Target, a DUF4946 domain-containing protein from Rhizobium: MKVAFKLLTRWVSLLLPAALLASEALAGSAVQWPHGWERHSVPMPTSGSGEHFDGSNQLALKMDRKGQLEAALNLSILKIKGGDMPNLDDQTTSMIATIRDGYAAKGLQAACDTSQRTTLGDIQARQTRCHVRKDNTEVLTQEIVVALGVHTAQSLSYTAQPEKFQIYEAEFAAMRDSLRPD

Starting design, a 70-residue minibinder: MTEKEIEEAAKEYDELLDKLAEPYLKKTANSPNGEANRKVWELFMIALEAFFLALLLIYFNLEEEEEKKK

Folding the sequences together gives this model.
């Protein structure tokens, strides 16, 4: 049965690579999310044309034992056309101003630190910490990283109440350092 | 993208966050810290919305700069 043996051998070889690929897909990801957080995919809003913005919006929530929200991690990615990159410092300045104005529209005052140079994988990024106040009381602390790739705009944030901020800061840093943007 | 389209996207995003928050707020509604948890959620949703608007502004600025190169 020479033909049957050759066909069996060929089929076995094809099946083995597929099984290995499935196992690796279950084990791998482009970013390492911290354990014990509740993850959500939040749909992108609709553009003016009625289509969703092309991208992804991933959220992770950390609750205490009483079910109270302590912290959030957010990774947002928007697909952009590509071309020459604008000045990242100018875009970071505009981002901070827009964030401050968004808080002000809700009666909150944000003060953000001078941004620091960092990287997400091989892509240049800027990182800042914002302190958000209501009636002179700090109510949130937020760490923000923005990175501009050739085809993506990415931002990663860590938000917590000020007294809880240090608890999860190392988990945020590990996640940030694991991120491989396009 | 117009200022009106940005505002409409922000409103839609806020509604999505409200839907996300609802089951969590329901679980704590009858607890002693339920009202405090609602106020914390409101602050977090403001933060996420402000962050999202800032990302949309970057997107819009980059699209505008590419058009100027034609």
């Amino acid at each position: 049965m020479k033909v049957a043996f050759k066909l069996l051998t060929r089929w076995v070889s094809l099946l083995l690579p597929a099984a290995l690929l499935a196992s690796e897909a279950l084990a791998g990801s482009a970013v390492q999310w911290p354990h014990g957080w509740e993850r959500h995919s939040v749909p992108m809003p609709t553009s003016g044309s009625g289509e969703h913005f092309d991208g992804s919006n991933q959220l992770a929530l950390k609750m205490d034992r009483k079910g109270q929200l302590e912290a959030a991690l957010n990774l947002s990615i928007l697909k952009i056309k590509g071309g020459d990159m604008p000045n990242l410092d100018d875009q970071t300045t505009s981002m901070i101003a827009t964030i401050r104005d968004g808080y002000a529209a809700k009666g909150l005052q944000a003060a953000c630190d001078t941004s620091q140079r960092t990287t997400l994988g091989d892509i240049q990024a800027r990182q800042t910490r914002c302190h958000v106040r209501k009636d002179n009381t700090e109510v949130l602390t937020q760490e923000i990283v923005v990175a501009l790739g050739v085809h993506t705009a990415q931002s990663l944030s860590y938000t917590a109440q000020p007294e809880k901020f240090q608890i999860y800061e190392a988990e945020f840093a590990a996640m940030r350092d694991s991120l491989r943007p396009d | 993208m117009t200022e009106k389209e940005i505002e409409e996207a922000a409103k839609e995003y806020d509604e999505l966050l409200d839907k996300l928050a609802e089951p969590y707020l329901k679980k704590t509604a009858n607890s002693p810290n339920g009202e405090a948890n609602r106020k914390v959620w409101e602050l977090f949703m403001i933060a996420l919305e402000a962050f999202f608007l800032a990302l949309l502004l970057i997107y819009f600025n980059l699209e505008e700069e590419e058009e100027k190169k034609k």

The site spans a face of the target's β-strands, a neighbouring helix running through Q91 to K106, and the surrounding loops. The binder covers it with two helices. All structures and outcomes here are computed, so effects on binding are reasonable guesses at best, not measurements. Each trial edits the incumbent, the best design so far, and is compared with it.

## Trial 1: E49K and E63L

Both edits remove acids from the binder's second helix, where E49 grazes target K106 and E63 rests against target K81. Computed against the incumbent, the pair is flat for binding and is not kept. Neither new side chain holds a steady target contact, which suggests these glutamates contribute little despite the nearby lysines.

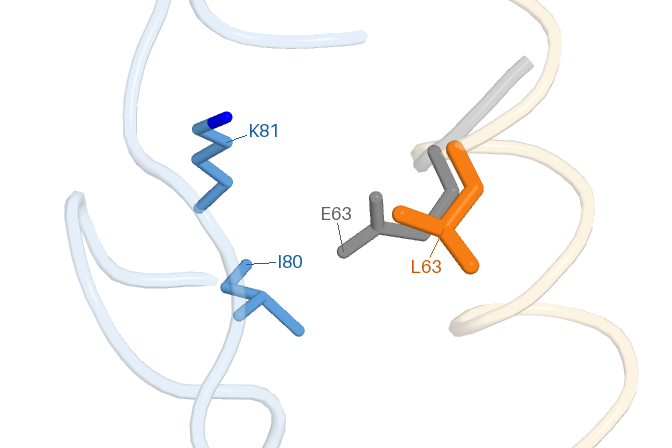
E63L beside target I80 and K81, with the old side chain gray, the new one orange and the target's residues blue. Only one of the repeated predictions is pictured each time, with dashes for its possible hydrogen bonds; the description keeps to bonds found in a majority of the models.

## Trial 2: Y24L and W41Y

Binder Y24 hydrogen-bonds to target E38 and H40 and lies against L61 and M63. Binder W41 covers target L61, M63 and L69. As a result of Y24L and W41Y, predicted affinity is lost, and the incumbent stays.

L24 cannot form those hydrogen bonds and only brushes the target, while Y41 retains just target L69. Both edits uncover the same hydrophobic patch, a likely cost that cannot be divided between them.

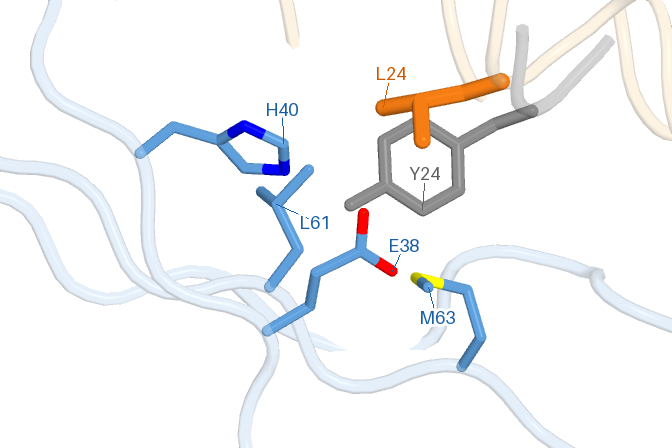
Y24L with target E38, H40, L61 and M63.

## Trial 3: F44Y and A47L

Binder F44 nestles among target L69 to A72, L140, T159 and A160, and binder A47 meets target Y103. Bottom line on F44Y and A47L: much poorer predicted binding, and both are dropped.

The complex has no reliable modelled arrangement, so new contacts cannot be read. Both edits add bulk, and one adds a hydroxyl in an enclosed spot. Crowding at either position is plausible.

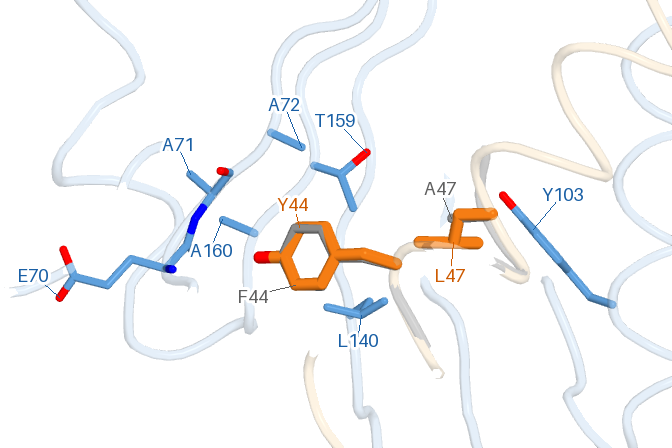
F44Y and A47L with target E70, A71, A72, Y103, L140, T159 and A160.

## Trial 4: E12Q and F51N

Binder E12 contacts target P45 and hydrogen-bonds to the side chain and backbone of T46. Binder F51 lies over target N74, I144 and S155 to S157. Computed against the incumbent, the pair is positive for binding and becomes the new incumbent.

Q12 preserves the glutamate's contacts without its charge. N51 sits only loosely near target I99, Q142, I144 and S157. An amide may suit this partly polar floor better than a phenyl ring, but the contacts do not explain the gain or assign it to either edit.

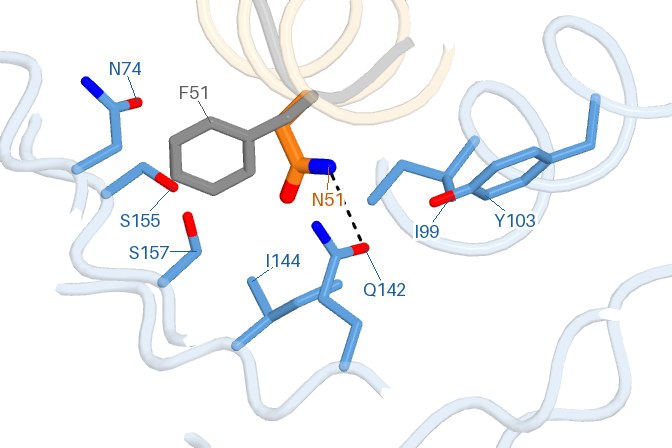
F51N with target N74, I99, Y103, Q142, I144, S155 and S157.

## Trial 5: A9P and L43K

Binder A9 skims target P45, and binder L43 touches target L108, V139 and L140. As a result of A9P and L43K, predicted affinity is neither gained nor lost, so neither is kept.

P9 meets target P45 and F53. K43 loses target L108 but retains V139 and L140, probably because lysine's hydrocarbon stem can partly stand in for leucine.

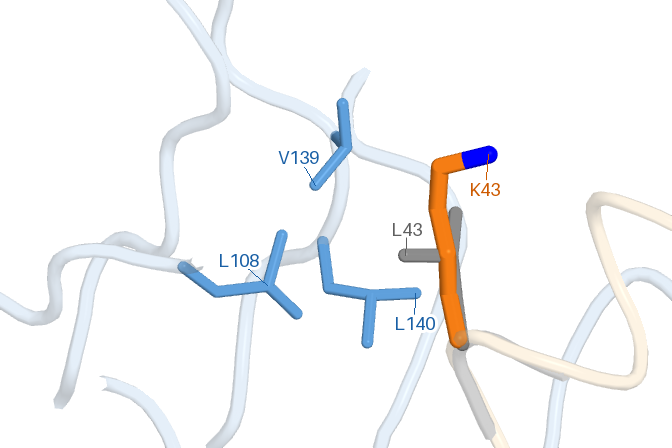
L43K with target L108, V139 and L140.

## Trial 6: L17P and V40S

Binder L17 has no steady target contact, while binder V40 rests on target L69 and Q161. Bottom line on L17P and V40S: poorer predicted binding, and the incumbent stands.

P17 also stays clear of the target. S40 touches target Q68 and hydrogen-bonds to the L69 backbone, giving up valine's packing. That trade may be unfavorable, or proline may distort the binder's first helix.

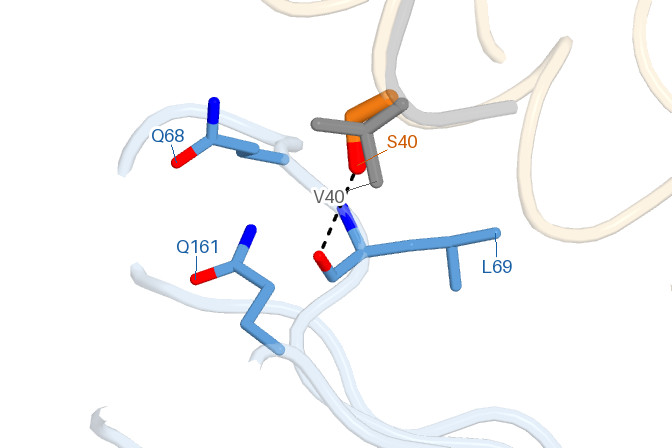
V40S with target Q68, L69 and Q161.

## Trial 7: L48F and L57I

Binder L48 contacts target L59 and N74, and binder L57 contacts target T98. Computed against the incumbent, these edits are flat for binding and are set aside.

F48 keeps target L59 and exchanges N74 for A72, while I57 still meets T98. Both positions seem to accept another hydrophobic shape.

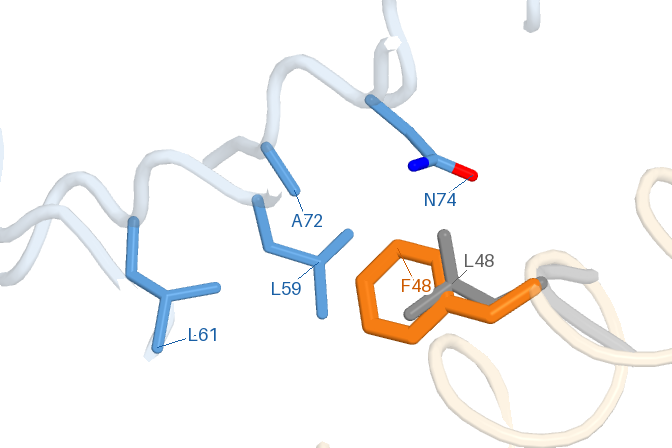
L48F with target L59, L61, A72 and N74.

## Trial 8: L48A and F60E

These edits shorten binder L48, over target L59 and N74, and replace binder F60, which leans on target F53. With L48A and F60E, affinity is expected neither to rise nor to fall, and the incumbent stays.

A48 hardly reaches target N74, and E60 makes no lasting contact. Since both larger and smaller residues are tolerated at 48, it is probably not an anchor, though new contacts elsewhere could mask a loss.

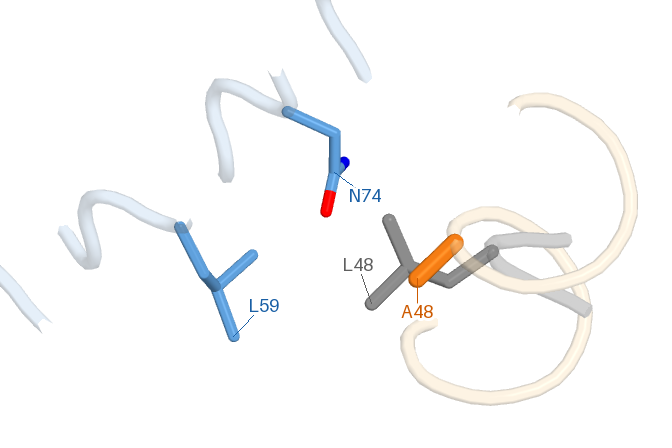
L48A with target L59 and N74.

## Trial 9: Y24D and N33P

Binder Y24 bonds to target E38 and H40 and covers L61 and M63. Binder N33, in the loop between the helices, hydrogen-bonds to target Q68. Bottom line on Y24D and N33P: far poorer predicted binding, and both are discarded.

D24 loses the tyrosine's contacts and puts a negative charge near target E38, while P33 loses its hold on the target. As in trial 2, removing Y24 accompanies a loss, and repulsion may deepen it here. Proline could also contribute by constraining the loop.

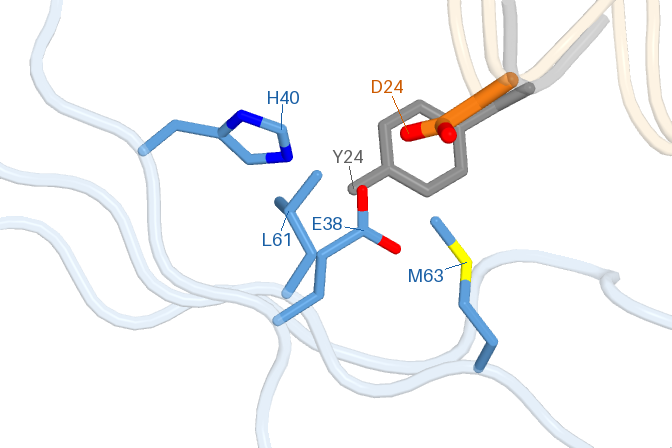
Y24D with target E38, H40, L61 and M63.

## Trial 10: L20A and Y59Q

Binder L20 touches target H40, and binder Y59 spans target F53, L78 and I80. Computed against the incumbent, the pair is flat for binding and is not adopted.

A20 falls short of the target, and Q59 retains only target I80. The lost packing seems dispensable, or is offset by new contacts along the binder's first helix.

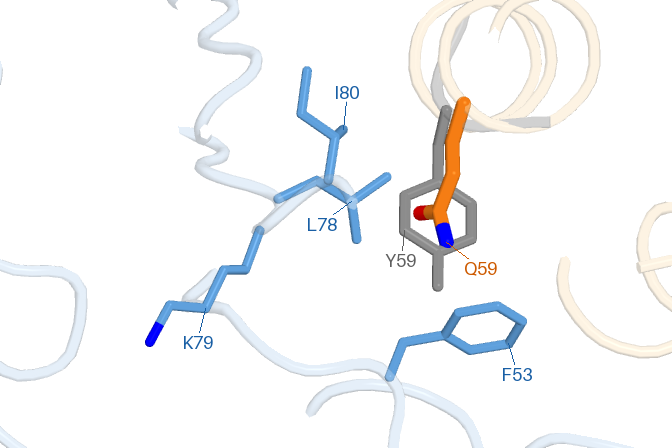
Y59Q with target F53, L78, K79 and I80.

## Trial 11: Q12L and F60L

Binder Q12 lies against target P45 and hydrogen-bonds to T46, while binder F60 meets target F53. As a result of Q12L and F60L, predicted affinity is neither gained nor lost, and the incumbent remains.

L12 only grazes target P45 and T46, and L60 has no steady contact. The T46 hydrogen bonds therefore look optional, as does the ring at 60.

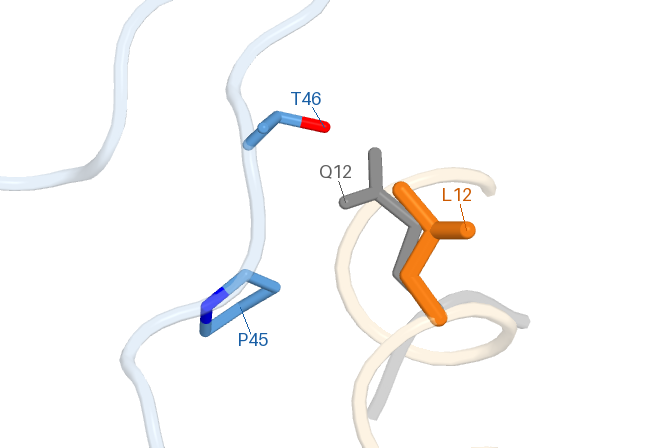
Q12L with target P45 and T46.

## Trial 12: N33D and F52D

Binder N33 hydrogen-bonds to target Q68, and binder F52 sits against target M44 and P45. Bottom line on N33D and F52D: predicted binding is unaffected, and neither is kept.

D33 forms a salt bridge with target K66. D52 hydrogen-bonds to target N57 and S76, while binder Y13 loses its bond to N57. The new bonds may merely offset lost contacts and the cost of stripping water from a charged group.

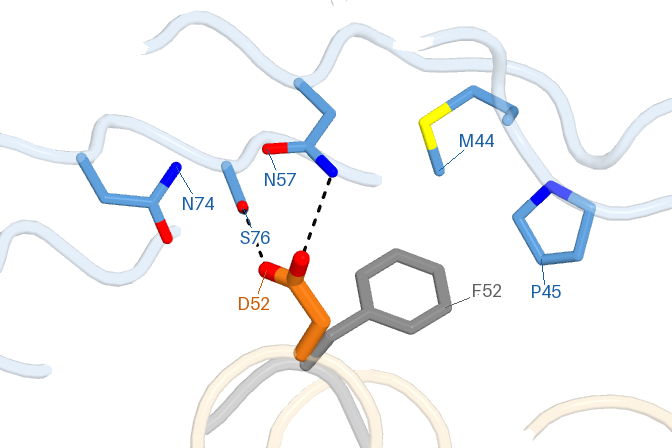
F52D with target M44, P45, N57, N74 and S76.

## Trial 13: F52N and A54G

Binder F52 contacts target M44 and P45, and binder A54 faces M95, T98 and I99 on the target's helix. Computed against the incumbent, the pair is positive for binding and is carried forward.

N52 hydrogen-bonds to target N57, N74 and S76, with binder Y13 again releasing N57. G54 has only faint contact with the target's helix. Unlike aspartate, asparagine both donates and accepts hydrogen bonds and brings no charge, which may suit this polar cluster. Glycine might also allow a closer fit, so neither edit earns sole credit.

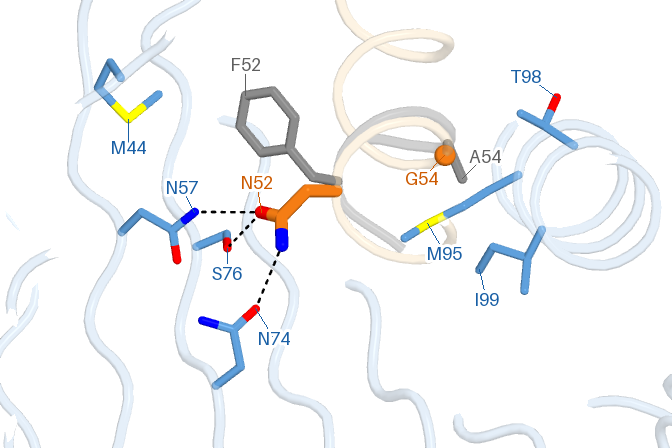
F52N and A54G with target M44, N57, N74, S76, M95, T98 and I99.

## Trial 14: Y59F and E66R

Binder Y59 touches target F53 and I80, and binder E66 skirts the target loop from G82 to D84. With Y59F and E66R, predicted affinity holds level, and the incumbent stays.

F59 keeps only target F53. R66 lies along target K81 and G82 and hydrogen-bonds to their backbone. Such bonds at the rim probably add little because water competes for them.

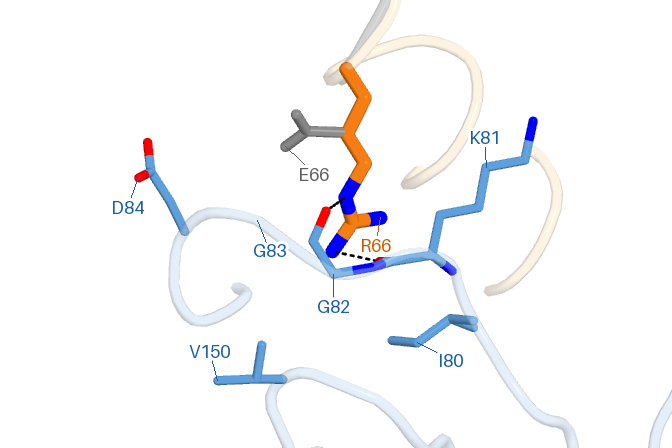
E66R with target I80, K81, G82, G83, D84 and V150.

## Trial 15: N33W and N37S

Binder N33 now only brushes target K66 and Q68. Binder N37 hydrogen-bonds to target Q68 and the backbone of G67 and L69. Bottom line on N33W and N37S: predicted binding is unchanged, and neither is retained.

W33 leans on target K66 and bonds to its backbone, while S37 loses the asparagine's hydrogen bonds. The two may cancel, or this loop may matter little.

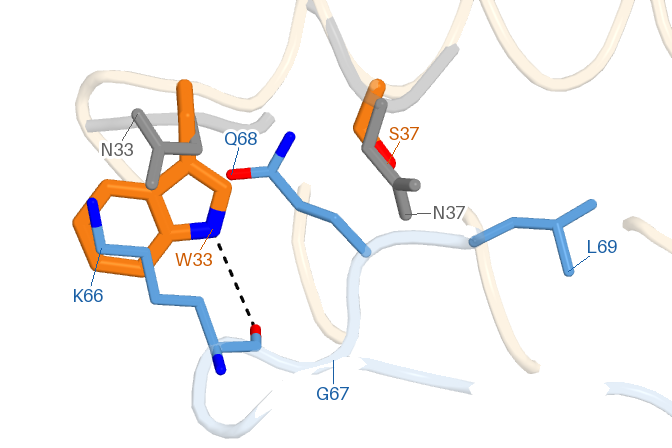
N37S and N33W with target K66, G67, Q68 and L69.

## What the predictions favor

The best design comes from trial 13 and carries E12Q, F51N, F52N and A54G: MTEKEIEEAAKQYDELLDKLAEPYLKKTANSPNGEANRKVWELFMIALEANNLGLLLIYFNLEEEEEKKK

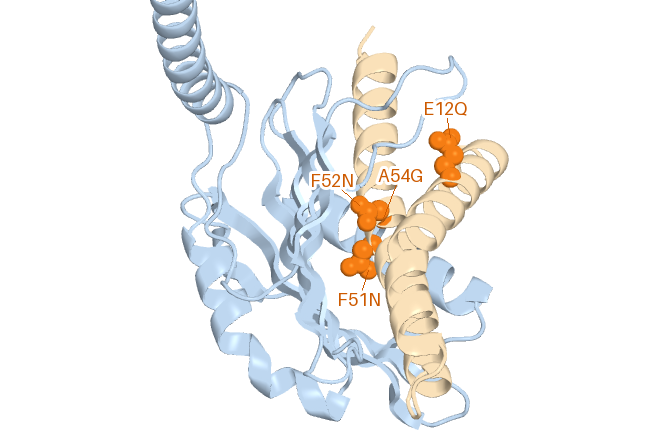
The whole final complex, with the target pale blue, the binder pale orange and side chains that differ from the start as orange spheres.

The predictions favor neutral amides over the polar middle of the target's strands. In the final model, binder N51 hydrogen-bonds to target Q142 and S157, and binder N52 to target N57, N74 and S76. Each arrived with a second edit, so their individual value is inferred.

Beside them, the predictions favor aromatic anchors and a close fit: binder Y24 bonding to target E38 and H40, W41 over target L61 and L69, F44 between target A72, L140 and T159, and a small residue at 47 against target Y103. Binder V40 is worth keeping against target L69. Binder positions 12, 48, 59, 60, 63 and 66 appear more forgiving.

The changes to avoid, each seen only in a pair, are smaller side chains at 24 and 41, an acid near target E38, added bulk at 44 and 47, and proline at 17 with serine at 40.